Mutating a nanobody against a bacterial nucleotidyltransferase family protein

The target, a nucleotidyltransferase family protein from a Lentisphaeria bacterium (possibly a single domain of it): MTQLDRLRLLKEDILRIVRKHNADKVYVFGSCARGEDTPESDVDLLVDFNQNASLFDQVYIQNEMHSLLECKVDVVSRRGLHPYIRRRVLAEAVEL

The starting nanobody: EVQLVESGGGLVQAGGSLRLSCVASGITNPNGWMAWYRQPPGNERDWVATIFGGRIWYADSVKGRFTVSRDNAKNTLYLQMNSLEPEDTATYYCWDWRSKIWGQGTLVTVSS

Predicted starting complex, target first:
Amino acid sequence: MTQLDRLRLLKEDILRIVRKHNADKVYVFGSCARGEDTPESDVDLLVDFNQNASLFDQVYIQNEMHSLLECKVDVVSRRGLHPYIRRRVLAEAVEL
Amino acid sequence: EVQLVESGGGLVQAGGSLRLSCVASGITNPNGWMAWYRQPPGNERDWVATIFGGRIWYADSVKGRFTVSRDNAKNTLYLQMNSLEPEDTATYYCWDWRSKIWGQGTLVTVSS
């Protein structure tokens, strides 16, 4: 069972969490999206925040996801992607 | 500090049964994510089964032969292994997602 498998099993709960925090869509990127994850891997999420969102929403999502998956979850906003990695992240991202 | 200790491994003839235990020495999430993995000699660690809340998932290779259960009062995860085959020979590991800890493993050897 991969981390992506766990995320898909919990899709409805994940979408509820992000919509509660000024976001609409969630994507997986990094090792989990490439099928290279181990049980010890972190989860990398890309989140599309609306204009009302703040860094507090991003932190709340990270904390709630950590509680749900019981692993480290890094949340990055689409607007917060550094130019050097943006193309790579968007190319590998998998929408939940 | 959480530690996981697997036990119940040993030598068994094909067709036999074993029950593995994984005892946690710290506080775990009683409805959290735990799993059984196994490492055959000379191979990578393979997924066997996962439990989350009341839901359990099995690898296809063990479906119908292995059963996972959890006793939260004893902080223990069980793996009942029936109809054992030589291909089930491996070191079996318990994994806890919350603490990010592997147990030390217990060796299961299935002879033909």
């Amino acid at each position: 069972m991969t981390q992506l498998d766990r995320l898909r099993l919990l899709k409805e709960d994940i979408l509820r969490i992000v919509r509660k925090h000024n976001a609409d869509k969630v994507y997986v990127f990094g090792s989990c999206a490439r099928g290279e994850d181990t049980p010890e891997s972190d989860v990398d999420l890309l989140v599309d925040f609306n204009q009302n969102a703040s860094l507090f929403d991003q932190v709340y999502i990270q904390n709630e996801m950590h509680s749900l998956l019981e692993c480290k979850v890094d949340v990055v906003s689409r607007r917060g992607l550094h130019p050097y990695i943006r193309r790579r992240v968007l190319a590998e991202a998998v929408e939940l | 500090e959480v530690q996981l200790v697997e036990s119940g491994g040993g030598l068994v003839q094909a067709g036999g049964s074993l029950r593995l235990s994984c005892v946690a020495s710290g506080i775990t999430n009683p409805n959290g994510w735990m799993a059984w993995y196994r490492q055959p000699p000379g191979n990578e660690r393979d997924w066997v089964a996962t439990i989350f809340g009341g839901r359990i998932w099995y690898a296809d290779s063990v479906k119908g032969r292995f059963t996972v259960s959890r006793d939260n009062a004893k902080n223990t995860l069980y793996l009942q292994m029936n109809s054992l085959e030589p291909e089930d020979t491996a070191t079996y590991y318990c994994w806890d997602w919350r603490s990010k800890i592997w147990g030390q493993g217990t060796l299961v050897t299935v002879s033909s």

The site combined a helical, leucine-rich patch of the target (Q3, R6, L9, L10, L68 and L69) with loops carrying M1, P39 and the acidic E40, D42 and E70. In the starting model, the nanobody's W33 lay on the helical patch, its CDR2 sat by target M1, L9 and L10, and its CDR3 and nearby framework met the loop around P39. Residues are numbered sequentially along each chain, not by an antibody scheme.

No experiments stand behind these structures or binding outcomes; all are predictions. Each mutant was made from, and compared with, the best design so far, called the reference.

1. Benchmarked against the reference, the W33Y mutant ranked far lower for predicted binding. This CDR1 tryptophan had rested against target R6, L10, L69 and E70, hydrogen-bonding to the backbone of L68 and, through its own backbone, to E70. With tyrosine, the nanobody could not be placed reliably. A phenol ring probably could not reproduce the indole's breadth and hydrogen-bond geometry.

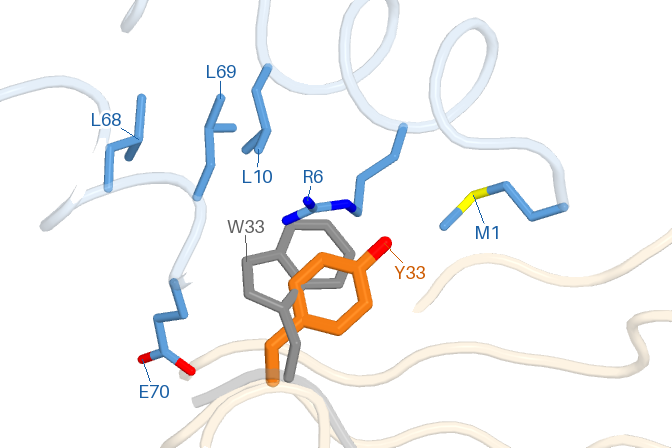
W33Y, with the old side chain in gray, the new one in orange and target residues, including R6, L10, L68 and E70, in blue. In every panel, a dashed line is a polar contact in that particular model; the text goes by what most predictions agree on, which may be fewer bonds.

2. With T50F and R55K in place in CDR2, predicted binding fell sharply. T50 had sat against target M1, while R55 only grazed target L9, and the mutant gave no dependable complex. A phenyl ring may have been too bulky beside M1, though the two mutations were not separated.

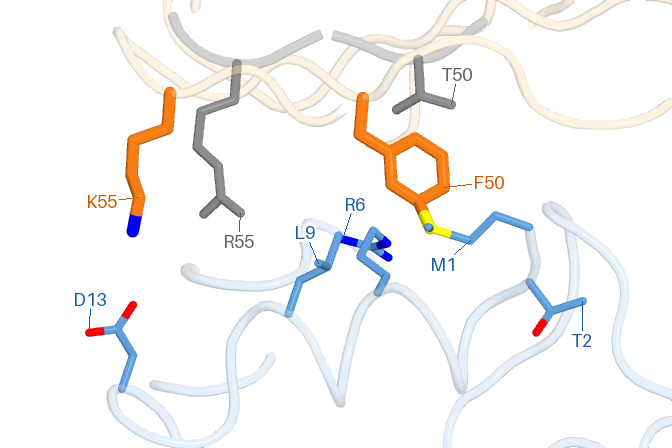
T50F and R55K with target M1, T2, R6, L9 and D13.

3. W33S and F52Y together seemed to diminish modelled affinity greatly. Serine removed the ring that had covered the helical patch, and tyrosine added a hydroxyl where F52, in CDR2, had leaned on target L10. No convincing binding mode emerged. Given the first mutant, losing W33 could have been enough.

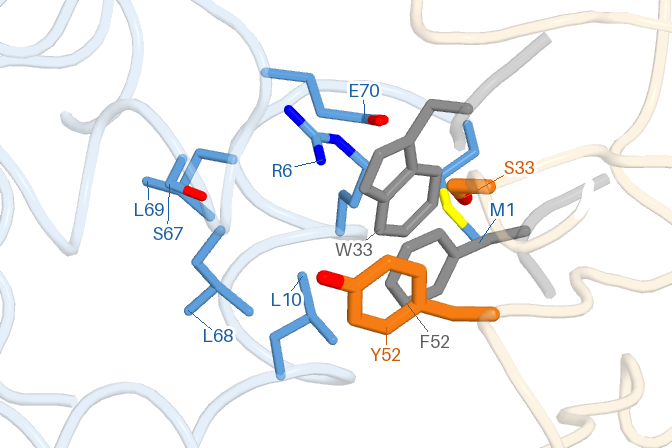
W33S and F52Y near target R6, L10, L68, L69 and E70.

4. Set against the reference, the F52R and K100R mutant ranked higher for predicted binding and became the new reference. R52 only brushed target L10 and L68, where phenylalanine had packed against L10. In CDR3, R100 kept the lysine's packing and hydrogen bond to the backbone of target E40, but lost the salt bridge to D42. Meanwhile, the nanobody's R98 gained a salt bridge to target E70. Extra positive charge may have suited this acidic site, but neither mutation could be credited alone.

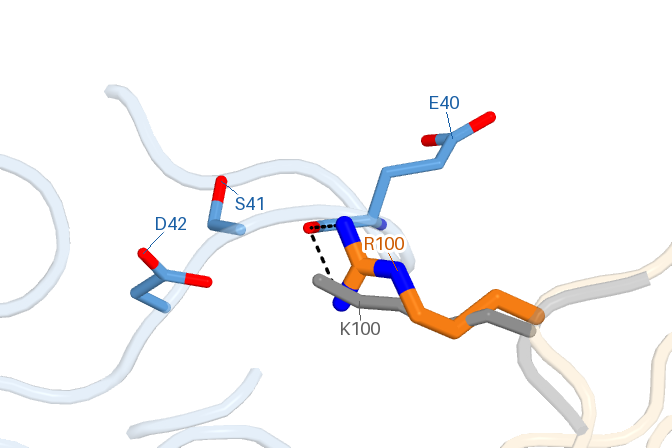
K100R beside target E40, S41 and D42.

5. With W95K and W97D in CDR3, computed binding dropped steeply. In the reference, W95 had lain against target P39 and E40, and W97 against target R6. Although the new charges looked complementary to E40 and R6, no trustworthy pose was found. Possible salt bridges were apparently a poor exchange for broad aromatic surfaces.

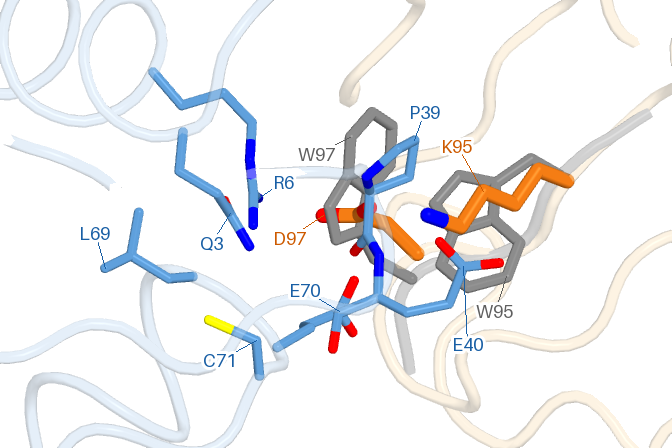
W95K and W97D laid onto the reference pose, near target Q3, R6, P39, E40 and E70.

6. W33F appeared to weaken predicted affinity severely. Phenylalanine kept a hydrophobic ring, but it offered less surface to target R6, L10, L69 and E70 and had no side-chain donor for the L68 backbone. The nanobody's placement became uncertain, as it had with tyrosine, suggesting that aromatic character alone was insufficient here.

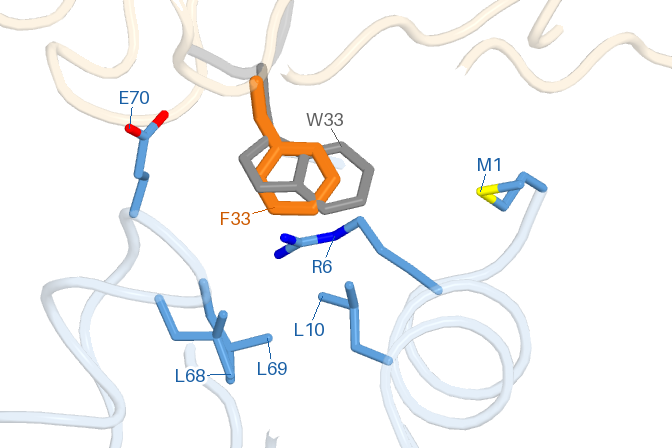
W33F among target M1, R6, L10, L68, L69 and E70.

7. Compared with the reference, the CDR1 mutant carrying N29L and G32E ranked lower for predicted binding. N29 had hydrogen-bonded to target E70 and G32 had skimmed it, whereas neither replacement held a lasting contact. The pose shifted, and W33 lost its hold on target E70 and its bond to the L68 backbone. New contacts from W33 and Y37 to target M1, and from W47 to target L9, did not compensate. Removing a donor while adding negative charge near E70 plausibly caused the slip.

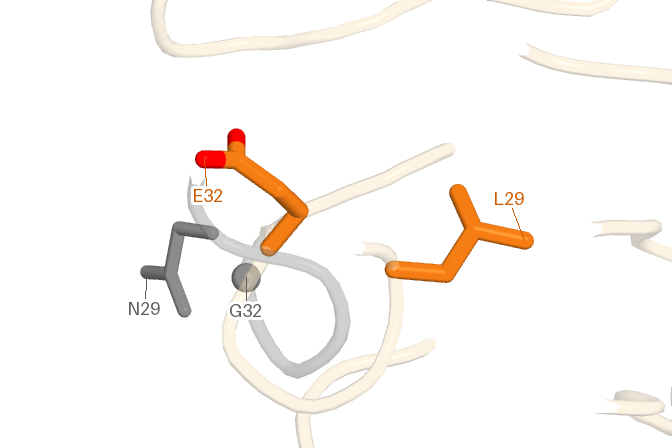
N29L and G32E, with the old binder laid onto the new pose and no target residue close enough to draw.

8. With G32S in CDR1 and R98P in CDR3, expected binding fell a long way. Both positions had faced target E70, G32 lightly and R98 through packing and a salt bridge. The mutant had no reliable pose to inspect. Proline removed a charge and restricted the backbone, while serine added bulk, so either loop might have been disturbed.

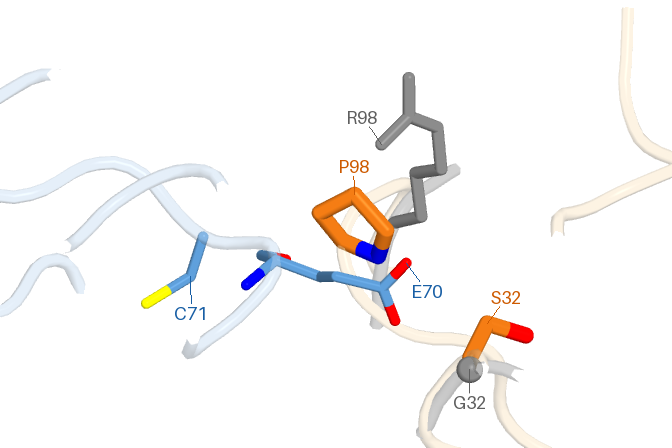
G32S and R98P laid onto the reference pose, beside target E70 and C71.

9. R52K seemed to cut modelled affinity drastically. Lysine traded the arginine's faint contacts with target L10 and L68 for a salt bridge to E70, and the nanobody shifted. W47 and T50 now met target L9, and R55 paired with target D13, but W33 came away from E70 and Y37 from P39. The new salt bridges may have come at the expense of a better overall fit.

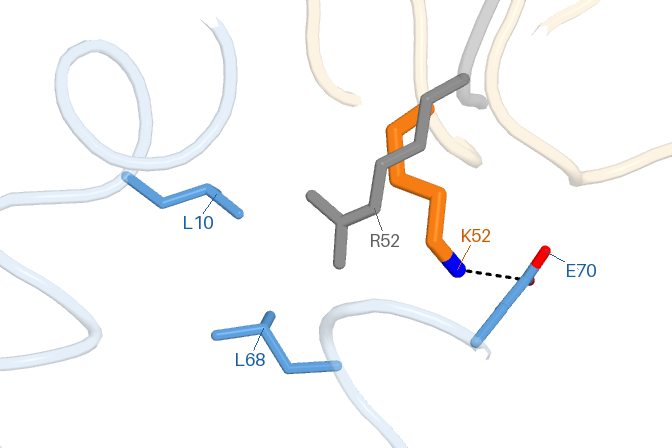
R52K with target L10, L68 and E70.

10. Benchmarked against the reference, the R55G mutant ranked higher for predicted binding and was carried forward. The arginine had made only glancing contact with target L9, and glycine made no consistent contact at all, so the interface did not explain the gain. Glycine's backbone freedom may have eased the CDR2 turn.

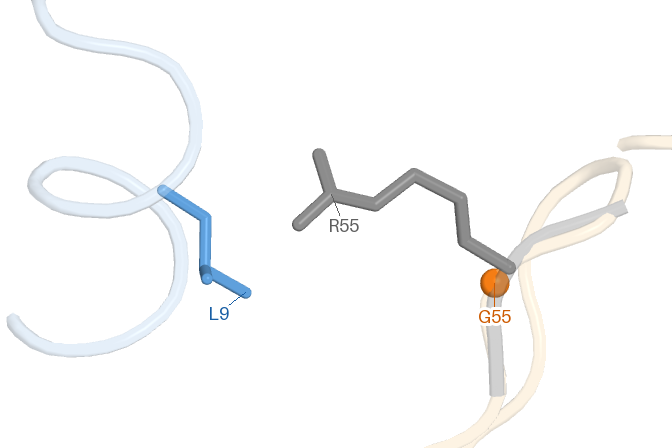
R55G near target L9.

11. With G32D and T50K in place, predicted binding fell heavily. Aspartate put a negative charge where glycine had just reached target E70, and lysine put a long, charged chain where threonine had nestled against target M1. The complex could not be modelled with confidence. Repulsion at the first position or crowding at the second could have been responsible.

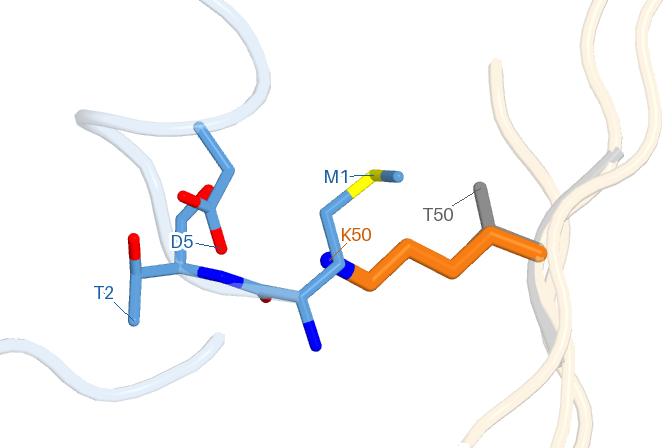
T50K laid onto the reference pose, with target M1, T2 and D5.

12. T28I and W97Y seemed to enhance computed affinity greatly, and both joined the reference. Position 28, in CDR1, had no stable target contact before or after. Y97 retained the tryptophan's packing against target R6 and E70 and also reached P39, although neighbouring R98 lost its salt bridge to E70. Tyrosine may have fitted better between the helix and loops, but an indirect contribution from I28 could not be excluded.

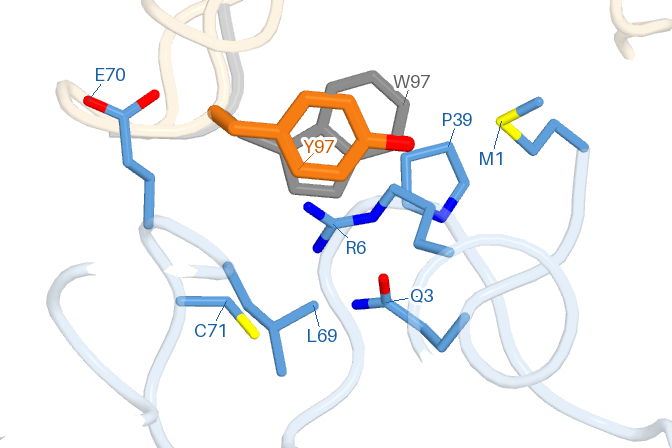
W97Y among target Q3, R6, P39, L69 and E70.

13. Relative to the reference, the R52L mutant ranked far lower for predicted binding. Leucine looked a natural partner for target L10 and L68, which arginine had scarcely touched, yet no credible pose resulted. Such light contacts did not account for the loss. Together with R52K, it suggested that neither positive charge nor hydrophobicity alone could stand in for arginine.

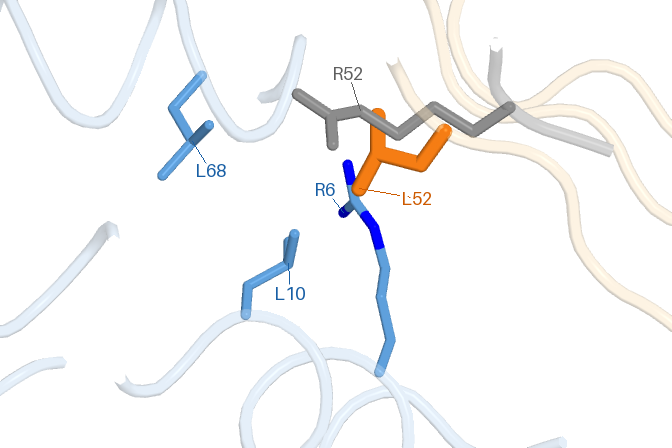
R52L beside target R6, L10 and L68.

14. With T50S and R52Y in CDR2, modelled binding plunged. Serine kept only a trace of the threonine's contact with target M1. Y52 left the edge of target L10 and L68 to lie against M1, R6 and L9, hydrogen-bonding to R6. In the shifted pose, W33 picked up target M1, T2 and Q3 but lost L10 and the L68 bond, and N29 lost its bond to E70. The tyrosine's gains apparently did not repay the displacement of CDR1.

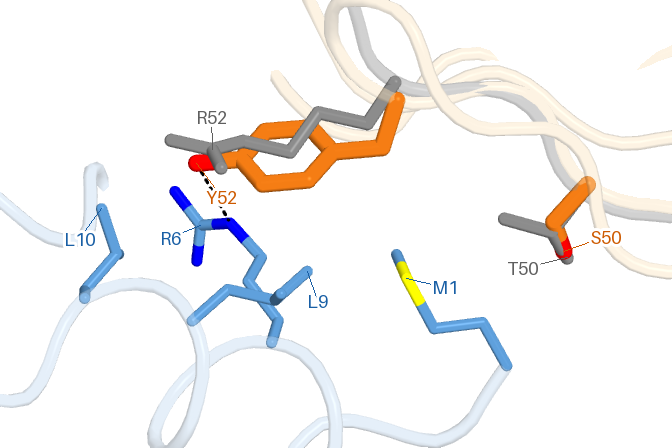
T50S and R52Y with target M1, R6, L9 and L10, the old binder laid onto the new pose.

15. N29K and G32A appeared to reduce predicted affinity steeply. Alanine grazed target E70 much as glycine had, but lysine lost the asparagine's packing and hydrogen bond there and found no steady partner, despite its opposite charge. The geometry of a short amide may have mattered more than charge, although alanine could also have strained CDR1.

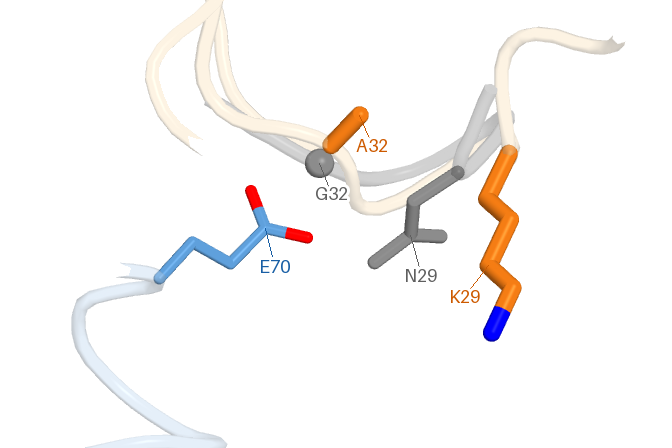
N29K and G32A next to target E70.

16. Weighed against the reference, the W33K mutant ranked much lower for expected binding. Lysine might in principle have paired with target E70, but it replaced a flat ring lying on R6, L10 and L69 with a flexible, charged chain. Like every other substitution here, it left the binding mode unresolved, pointing again to a need for the indole.

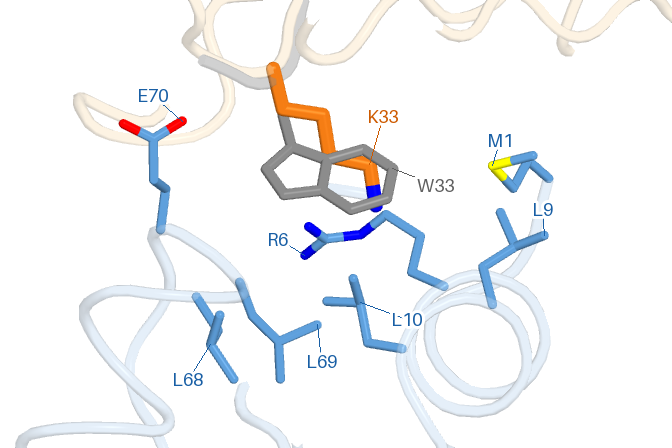
W33K laid onto the reference pose, near target R6, L10, L68, L69 and E70.

17. With Y97L in place, predicted binding fell sharply. Tyrosine had spanned target R6, P39 and E70, whereas leucine reached only E70. W33 also lost its packing against target L69 and its hydrogen bonds to L68 and E70, and a new salt bridge from R100 to target D42 did not make up the difference. An aromatic ring at 97 probably helped to keep W33 seated.

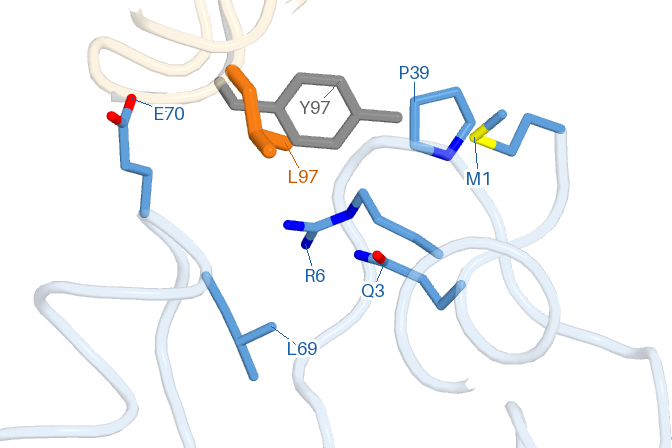
Y97L among target Q3, R6, P39, L69 and E70.

The best design was mutant 12, which carried T28I, F52R, R55G, W97Y and K100R. It ranked far above the starting nanobody for predicted binding, and its interface was modelled with confidence.

Its sequence: EVQLVESGGGLVQAGGSLRLSCVASGIINPNGWMAWYRQPPGNERDWVATIRGGGIWYADSVKGRFTVSRDNAKNTLYLQMNSLEPEDTATYYCWDYRSRIWGQGTLVTVSS

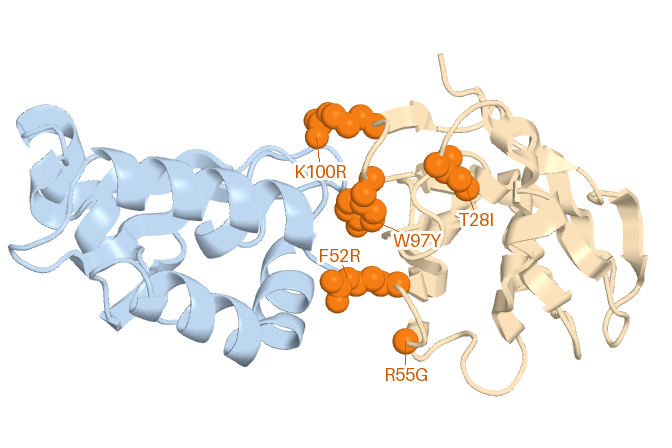
The whole final complex, with the target in pale blue, the nanobody in pale orange and side chains that differ from the start as orange spheres.

Above all, the predictions favored a tryptophan at nanobody position 33, covering target R6, L10 and L69 and hydrogen-bonding to L68 and E70. They also favored an aromatic residue at 97, with tyrosine bridging target R6, P39 and E70 in the best design. Around E70, that design kept a short hydrogen-bonding amide at 29, glycine at 32 and arginine at 98, although these positions were only ever changed in double mutants.

The rest of the modelled interface was largely aromatic. The nanobody's W47 and W57, with the compact T50, held target M1, while Y37, W95, W102 and R100 lined the loop bearing target P39 and E40. Of these, Y37, W47, W57 and W102 were never mutated, so their importance rested on contacts alone. In CDR2, the predictions preferred arginine to lysine or leucine at 52, and glycine to arginine at 55, despite little direct contact at either position.

They disfavored any tested replacement of W33, along with mutants that swapped interface aromatics for charges, enlarged G32 or put bulky side chains at 50. New salt bridges did not rescue a mutant in which W33 had loosened its grip. In these models, the target wanted flat aromatic surfaces over its helical patch and P39, with well-placed hydrogen bonds to E40, E70 and the backbone of L68.